# Mutating a nanobody against a bacterial HMA domain

The target is an HMA (heavy-metal-associated) domain-containing protein from the Terrabacteria group, and the sequence used may be just one domain of it. The site spans a helix, the neighboring edge of a β-sheet and the adjoining loops.

Target sequence: MSEVRFLVPGMTCGHCVNAVSTELSGVPGVETVEVDLETKTVVVHGSQINPNDLIAAVDEAGYEAVGLS

Starting nanobody (VHH): QVQLVESGGGLVQAGGSLRLSCAASGRTFSIDTMGWFRQAPGKEREIVGAIAVGLPVVYYADSVRGRVTISRDYAQNTVYLQMNSLKPEDTAVYYCAASSDDDPFGWKEVGYYDYWGQGTQVTVSS

Structure prediction before any mutation:
Amino acid sequence: MSEVRFLVPGMTCGHCVNAVSTELSGVPGVETVEVDLETKTVVVHGSQINPNDLIAAVDEAGYEAVGLS
Amino acid sequence: QVQLVESGGGLVQAGGSLRLSCAASGRTFSIDTMGWFRQAPGKEREIVGAIAVGLPVVYYADSVRGRVTISRDYAQNTVYLQMNSLKPEDTAVYYCAASSDDDPFGWKEVGYYDYWGQGTQVTVSS
């Protein structure tokens, strides 16, 4: 089980959170997406998760992942 | 019409663990969010955490983060709250709640939830 923590500063509305969460949920190895809307923090739980896939998923939703490099 | 029934509460010593269950029945197809709240004596009801029904997306309040896990059993229409490293401050009546709304910004708000269980008492002794 692994954890990947990052920020998505653009998650400022429910639609934004839902869009980001939908894309992240589709990344291979992701089991759970934990969100904190006050800090804009996302913690992805799963196994053998590639951080580049998370960056791509957040970008596909129209937002930027910060802290993944 | 959705009915929620909590179970699993009880008395436990500090540092212990409990698993609460919330069984949902009725017209559950309309439910998009489920949450766990708690209310200690003399305090307002507060969020513990929430989970989306259609996605594996969760929220945990800072006061419990790292000590609780919310999970689902799709076959049983049941949501669980696993609580570890319990403290006397966690003593409260714990409520399961459900909403037909899917806006995560509303998850912390009592008024966001349309259905509530009767509550189950958790008491943590020192």
């Amino acid at each position: 089980m692994s954890e990947v923590r990052f920020l998505v500063p653009g998650m400022t509305c429910g639609h934004c959170v839902n869009a980001v969460s939908t894309e992240l949920s589709g990344v291979p190895g992701v089991e759970t997406v934990e969100v904190d809307l006050e800090t804009k923090t996302v913690v992805v739980h799963g196994s053998q998760i590639n951080p580049n896939d998370l960056i791509a998923a957040v970008d596909e939703a129209g937002y930027e992942a910060v802290g993944l490099s | 019409q959705v009915q929620l029934v909590e179970s699993g509460g009880g008395l436990v010593q500090a540092g212990g663990s409990l698993r609460l269950s919330c069984a949902a029945s009725g017209r559950t197809f309309s439910i998009d969010t489920m949450g766990w709240f708690r209310q200690a004596p003399g305090k307002e009801r507060e969020i513990v955490g929430a989970i989306a029904v259609g996605l594996p997306v969760v929220y945990y309040a800072d006061s419990v983060r790292g000590r609780v896990t919310i999970s689902r059993d799709y076959a049983q229409n049941t949501v669980y709250l696993q609580m570890n490293s319990l403290k006397p401050e966690d003593t409260a009546v714990y409520y399961c709640a459900a909403s037909s709304d899917d806006d995560p910004f509303g998850w912390k708000e009592v008024g966001y939830y349309d259905y509530w269980g009767q509550g189950t008492q958790v008491t943590v002794s020192s």

All structures and effects on binding are computed, and none has been tested by experiment. Numbering runs sequentially along each chain, not by an antibody scheme.

In the starting model, the binder's CDR2 lies along the sheet edge, where its P56 and V58 pair backbone to backbone with the target strand bearing V33 and V35. CDR3 covers the start of the target helix, around G14, V17 and N18, and the loops beside it. Binder R65 and K108 form salt bridges with target E34 and E38, respectively. Each mutant is made from, and compared with, the best design so far, called the reference.

## V57I/V58I/D102K

Binder V57 rests against target S21 and V35, while V58 touches T32 and E34 alongside its strand pairing. In CDR3, D102 makes a backbone hydrogen bond to target N18.

The predicted effect is strongly negative, and the mutant cannot be placed reliably on the target. Larger side chains might crowd the paired strands, or the charge reversal might disturb CDR3.

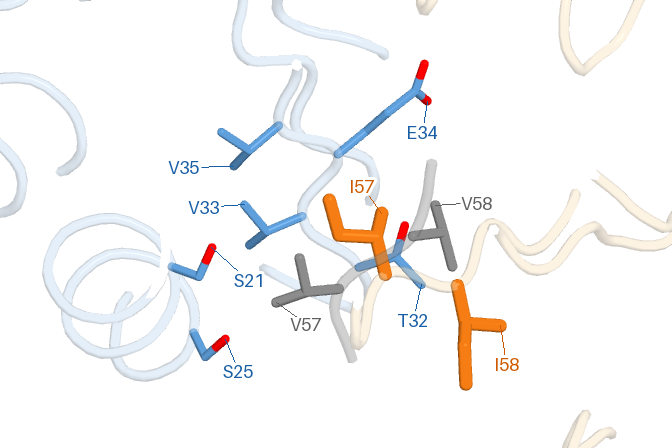
V57I and V58I beside target S21 and T32 to V35, with old side chains in gray, new ones in orange and target residues in blue. Throughout, dashed lines are the polar contacts of just the one model drawn; the text counts only contacts that most of the models share.

## V58L/Y59K

These mutations replace the binder's strand-pairing V58 and its neighbor Y59, which leans on target D36. The mutant is predicted to bind far more weakly, with no dependable binding geometry. A lysine near an aspartate looks attractive, but leucine favors β-structure less than valine, and losing the aromatic ring may add to the cost.

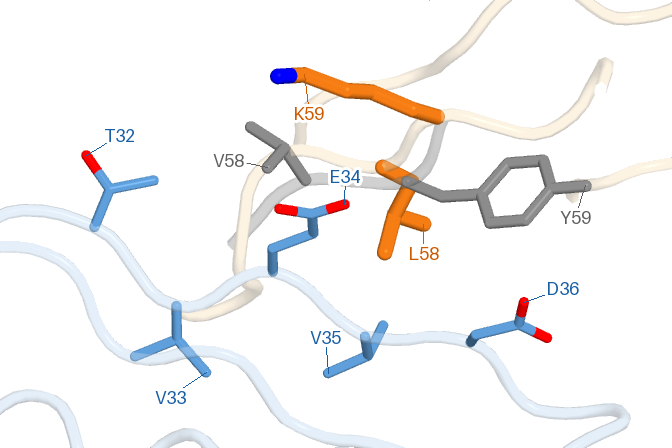
V58L/Y59K overlaid on the reference pose, along target T32 to D36.

## F105Y/K108S

In the binder's CDR3, F105 sits among target T12, C13, G14 and L37, and K108 pairs with target E38. Changing both has a large negative predicted effect, so the starting design remains the reference. The complex is too uncertain to assign contacts. Serine cannot form the salt bridge, which is a plausible cause, although this mutant does not separate the mutations.

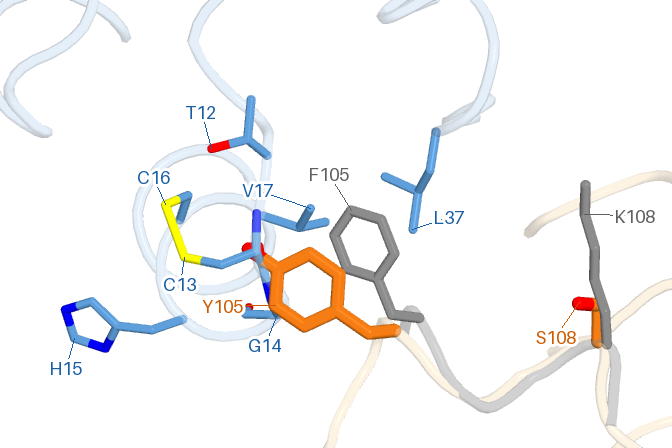
F105Y/K108S superimposed on the reference pose, with target T12 to V17 and L37.

## F29D/V57L

Binder F29, in CDR1, has no consistent contact with the target, whereas V57 lies between S21 on the target helix and V35 on the strand. This mutant is predicted to bind far more tightly and becomes the reference, carrying both mutations forward.

L57 keeps the valine's partners and also reaches target V17 and V33. Nearby, binder L55 gains contact with target N18, and P56 loses contact with target E31. Leucine's longer reach probably fills the hydrophobic groove between helix and strand better. D29 has no persistent target contact either, but it could contribute indirectly.

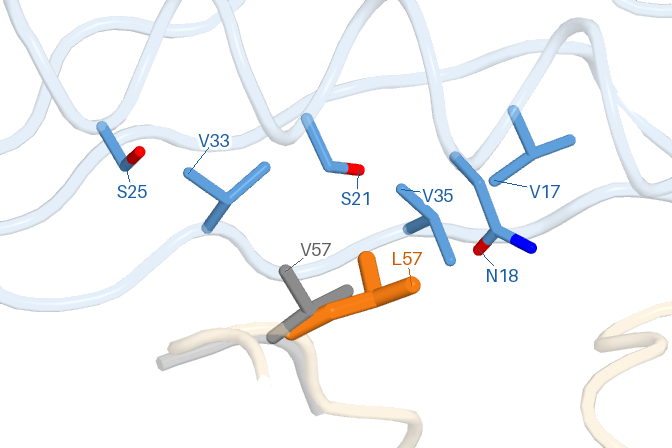
V57L among target V17, N18, S21, S25, V33 and V35.

## G54Y/L55G/L57V

Binder G54 has no regular partner on the target, L55 lies on helix residues N18 and T22, and L57 occupies the groove. The predicted effect is negative and large, and no convincing complex emerges. Removing one leucine side chain and shortening the other probably strips away much of CDR2's packing against the helix, while the tyrosine's part is unknown.

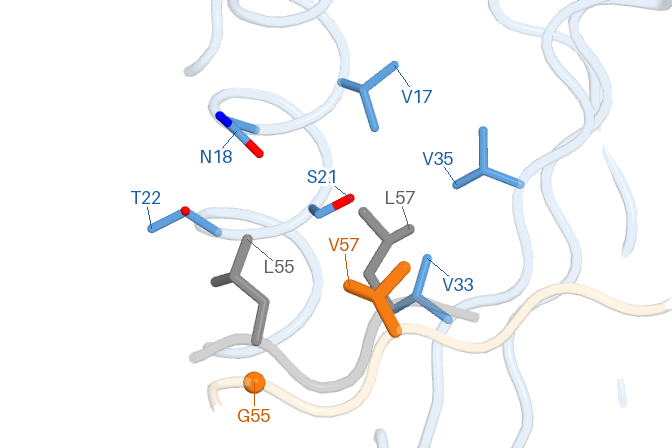
L57V and L55G with target V17, N18, S21, T22, V33 and V35.

## G54R/F105Y/Y112F

Neither G54 nor Y112 of the binder steadily touches the target. F105, in the current reference, contacts target T12, C13, G14, V17 and L37. The predicted effect is positive, and the new reference includes all three mutations.

Y105 keeps the ring's packing, apart from G14, and adds a hydrogen bond to the backbone of target M11. Tyrosine seems suited to a pocket that offers both nonpolar surface and an accessible backbone group. R54 and F112 make no lasting target contacts, though a contribution from either cannot be excluded. Since F105Y also appeared in F105Y/K108S, that earlier loss probably reflects K108S or the different background.

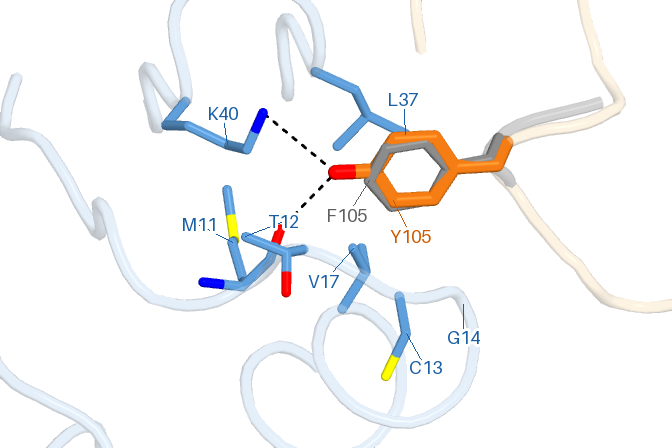
F105Y beside target M11 to G14, V17, L37 and K40.

## L57I/V58Y/Y105L

This mutant alters binder L57 in the groove, V58 over target T32 and E34, and Y105 next to target M11. It is predicted to bind much more weakly, and its position on the target is unresolved. Leucine at 105 lacks the hydrogen-bonding hydroxyl, and the β-branched isoleucine and bulky tyrosine may both fit CDR2's surroundings poorly.

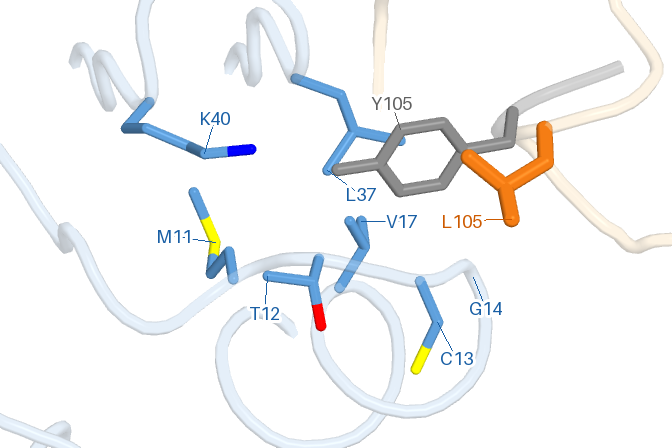
Y105L with target M11 to G14, V17, L37 and K40.

## P56A/L57W

Binder P56 touches target S25 and shares a backbone hydrogen bond with V33, while L57 contacts V17, S21, V33 and V35. Much weaker binding is predicted, without a trustworthy arrangement of the two proteins. Tryptophan may be too large for the groove, and alanine gives up the proline ring that probably helps shape the loop.

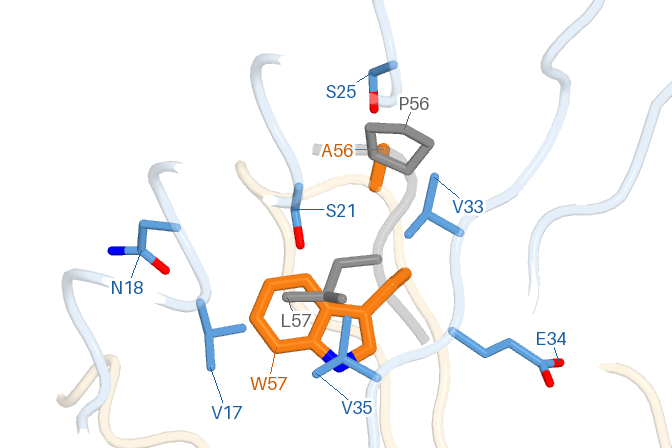
L57W and P56A near target V17, S21, S25 and V33 to V35.

## Y59I/D102H/P104L

In this reference, binder Y59 only grazes target V35. D102 has its backbone hydrogen bond to target N18, and P104 nestles against G14, V17 and N18. The predicted effect is strongly negative, and the new contacts cannot be read with confidence. One possibility is that compact, rigid proline lets CDR3 approach the helix more closely than leucine does.

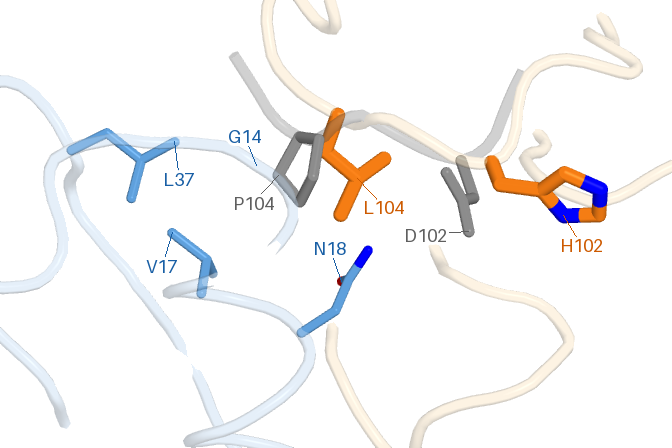
P104L and D102H placed on the reference pose, with target G14, V17, N18 and L37.

## L57Q/P104Y/Y105T

Binder L57, P104 and Y105 converge on target V17 from CDR2 and CDR3. With all of them replaced, the nanobody is predicted to bind far more weakly and finds no well-defined position. The likely reason is disruption of this hydrophobic cluster: glutamine brings a polar amide to the groove, tyrosine adds bulk at 104, and threonine removes the ring at 105.

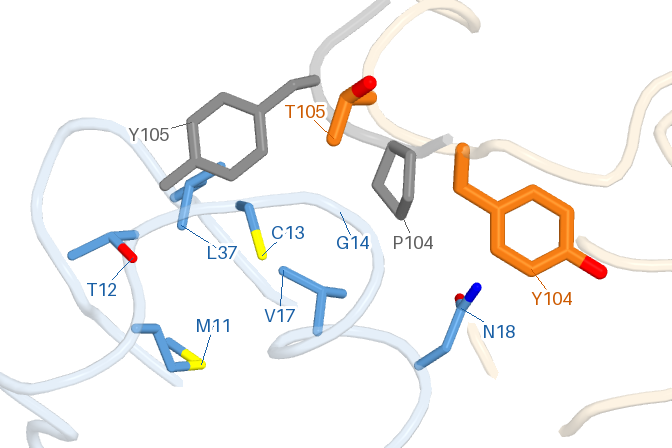
Y105T and P104Y beside target M11 to G14, V17, N18 and L37.

## L55V/P56I/Y105R

Binder L55 and P56 follow the target helix from N18 and T22 to S25, and Y105 fills the pocket by target C13 and L37. Here the predicted effect is large and negative, leaving no reliable interface to inspect. The β-branched residues may reshape CDR2, and flexible, charged arginine is probably a poor substitute for the aromatic ring.

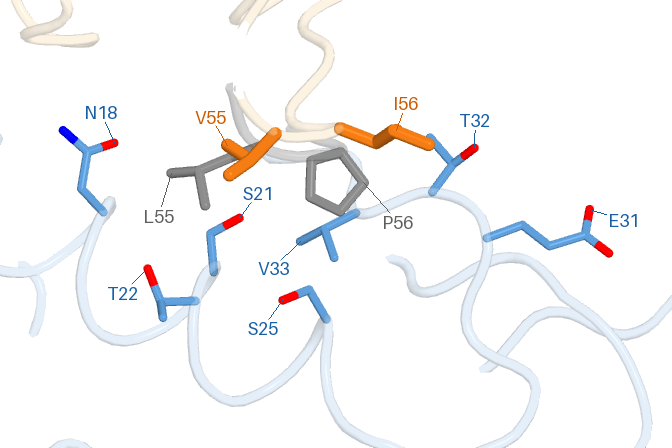
P56I and L55V overlaid on the reference pose, near target N18, T22, S25 and E31 to V33.

## L55H/V58Y

Binder L55 covers target N18 and T22, and V58 lies across T32 and E34. The mutant is predicted to bind much more weakly, and how it would dock is unclear. Every replacement of V58 so far accompanies a loss, which suggests that a small β-branched residue suits the paired strand, though histidine at 55 could also be responsible.

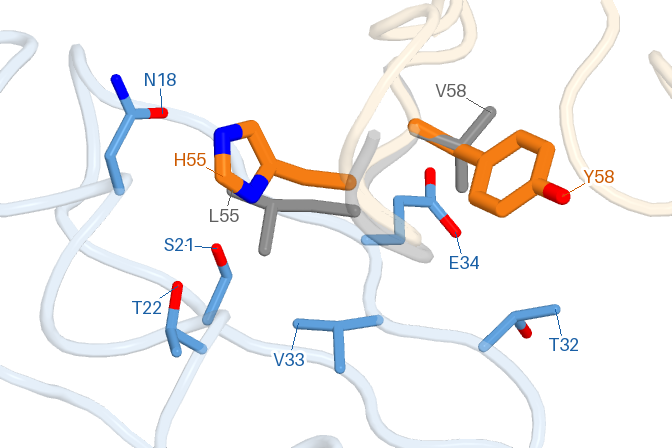
V58Y and L55H with target N18, S21, T22 and T32 to E34.

## Y59N/D102H/D103G

Binder Y59 and D103 make only glancing contact with target V35 and G14, respectively, and D102 has its backbone bond to N18. The predicted effect is strongly negative, with no credible placement on the target. The old contacts hardly explain so large a loss. Perhaps the aspartates support the conformation of CDR3, which a glycine would loosen.

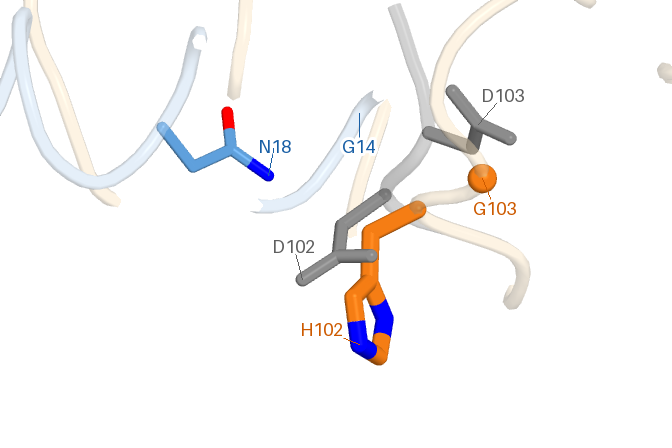
D102H and D103G superimposed on the reference pose, beside target G14 and N18.

## V58Q/Y105W/K108N

Binder V58 pairs with the target strand, Y105 hydrogen-bonds to target M11, and K108 bridges to target E38. Binding is predicted to be far weaker, and the modeled geometry is uncertain. Each mutation has a plausible cost: glutamine lacks valine's β-branching, tryptophan trades the hydroxyl for a larger ring system, and asparagine removes the positive charge.

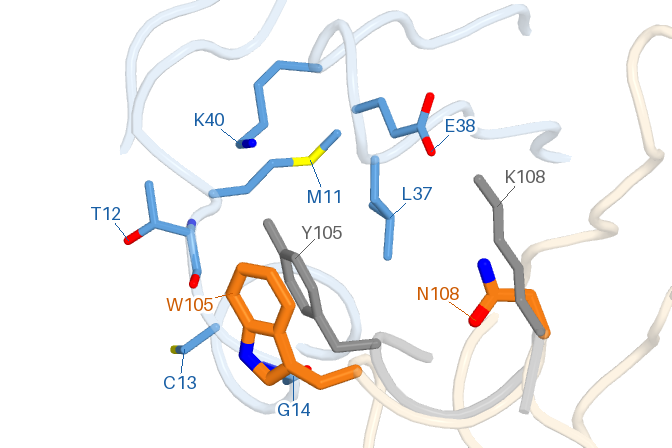
Y105W and K108N placed on the reference pose, with target M11 to G14, L37, E38 and K40.

## L55R/D103L/Y105R

Binder L55 rests on the target helix, D103 brushes target G14, and Y105 lies between the target loops. Their replacement has a large negative predicted effect and yields no clear binding mode. Although the target is acidic, these arginines replace side chains that pack against uncharged residues, where extra charge probably offers little.

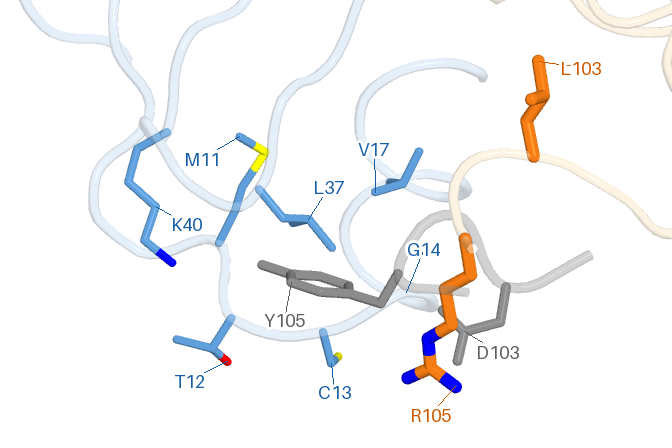
Y105R and D103L near target M11 to G14, V17, L37 and K40.

## L55F/P56L

Binder L55 contacts target N18 and T22, while P56 touches S25 and pairs with the backbone of V33. The mutant is predicted to bind far more weakly, so the reference stands.

F55 and L56 preserve those contacts, and L56 also reaches target E31. Binder R65 is no longer close to the like-charged target R5. In CDR3, however, Y105 shifts its hydrogen bond from the backbone of target M11 to that of T12, and exchanges contact with V17 for G14. Bulkier CDR2 residues may nudge the whole nanobody, worsening the fit at a distance even though local contacts survive.

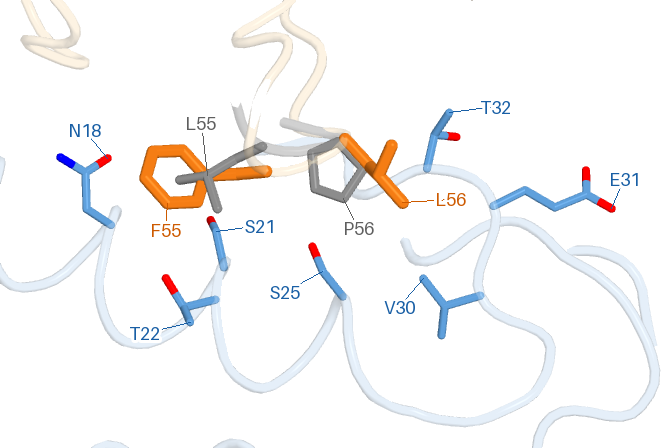
P56L and L55F with target N18, S21, T22, S25 and V30 to T32.

## F29D/G54R/V57L/F105Y/Y112F

The best design overall combines F29D/V57L with G54R/F105Y/Y112F. It is predicted to bind far more tightly than the starting nanobody, and its interface is modeled with confidence.

Final sequence: QVQLVESGGGLVQAGGSLRLSCAASGRTDSIDTMGWFRQAPGKEREIVGAIAVRLPLVYYADSVRGRVTISRDYAQNTVYLQMNSLKPEDTAVYYCAASSDDDPYGWKEVGFYDYWGQGTQVTVSS

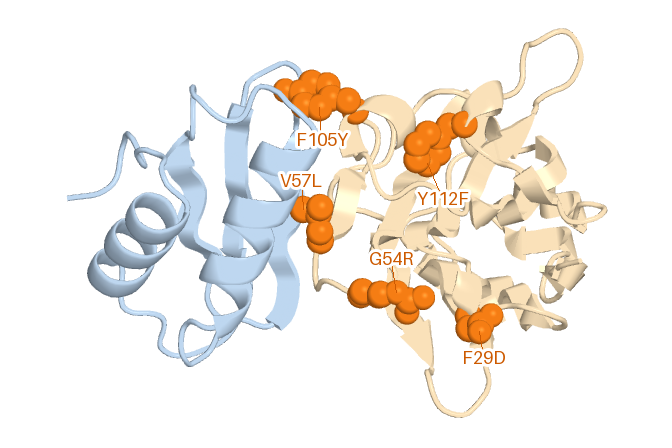
The final complex, with the target in pale blue, the binder in pale orange and side chains that differ from the start as orange spheres.

## What this target wants from a binder

The predictions favor a binder that pairs with the target's edge strand and packs around target V17. In CDR2, this means proline at 56 and valine at 58 for the backbone pairing, leucine at 55 against the helix, and leucine at 57 reaching into the groove. In CDR3, they favor compact P104 and a tyrosine at 105 that both packs and hydrogen-bonds to the target M11 backbone. The favored designs also retain binder D102 and D103, Y60 against target E34, and the salt bridges from R65 and K108 to target E34 and E38.

Because mutations always come in groups here, these individual preferences are inferences, and the roles of binder D29, R54 and F112 remain unexplained. The predictions argue against bulky aromatics at binder positions 55 to 58, a short, β-branched or polar residue at 57, replacement of either proline, arginine at the packing positions, and loss of the charge at 108. At the interface, they favor modest extensions of side chains that already fit.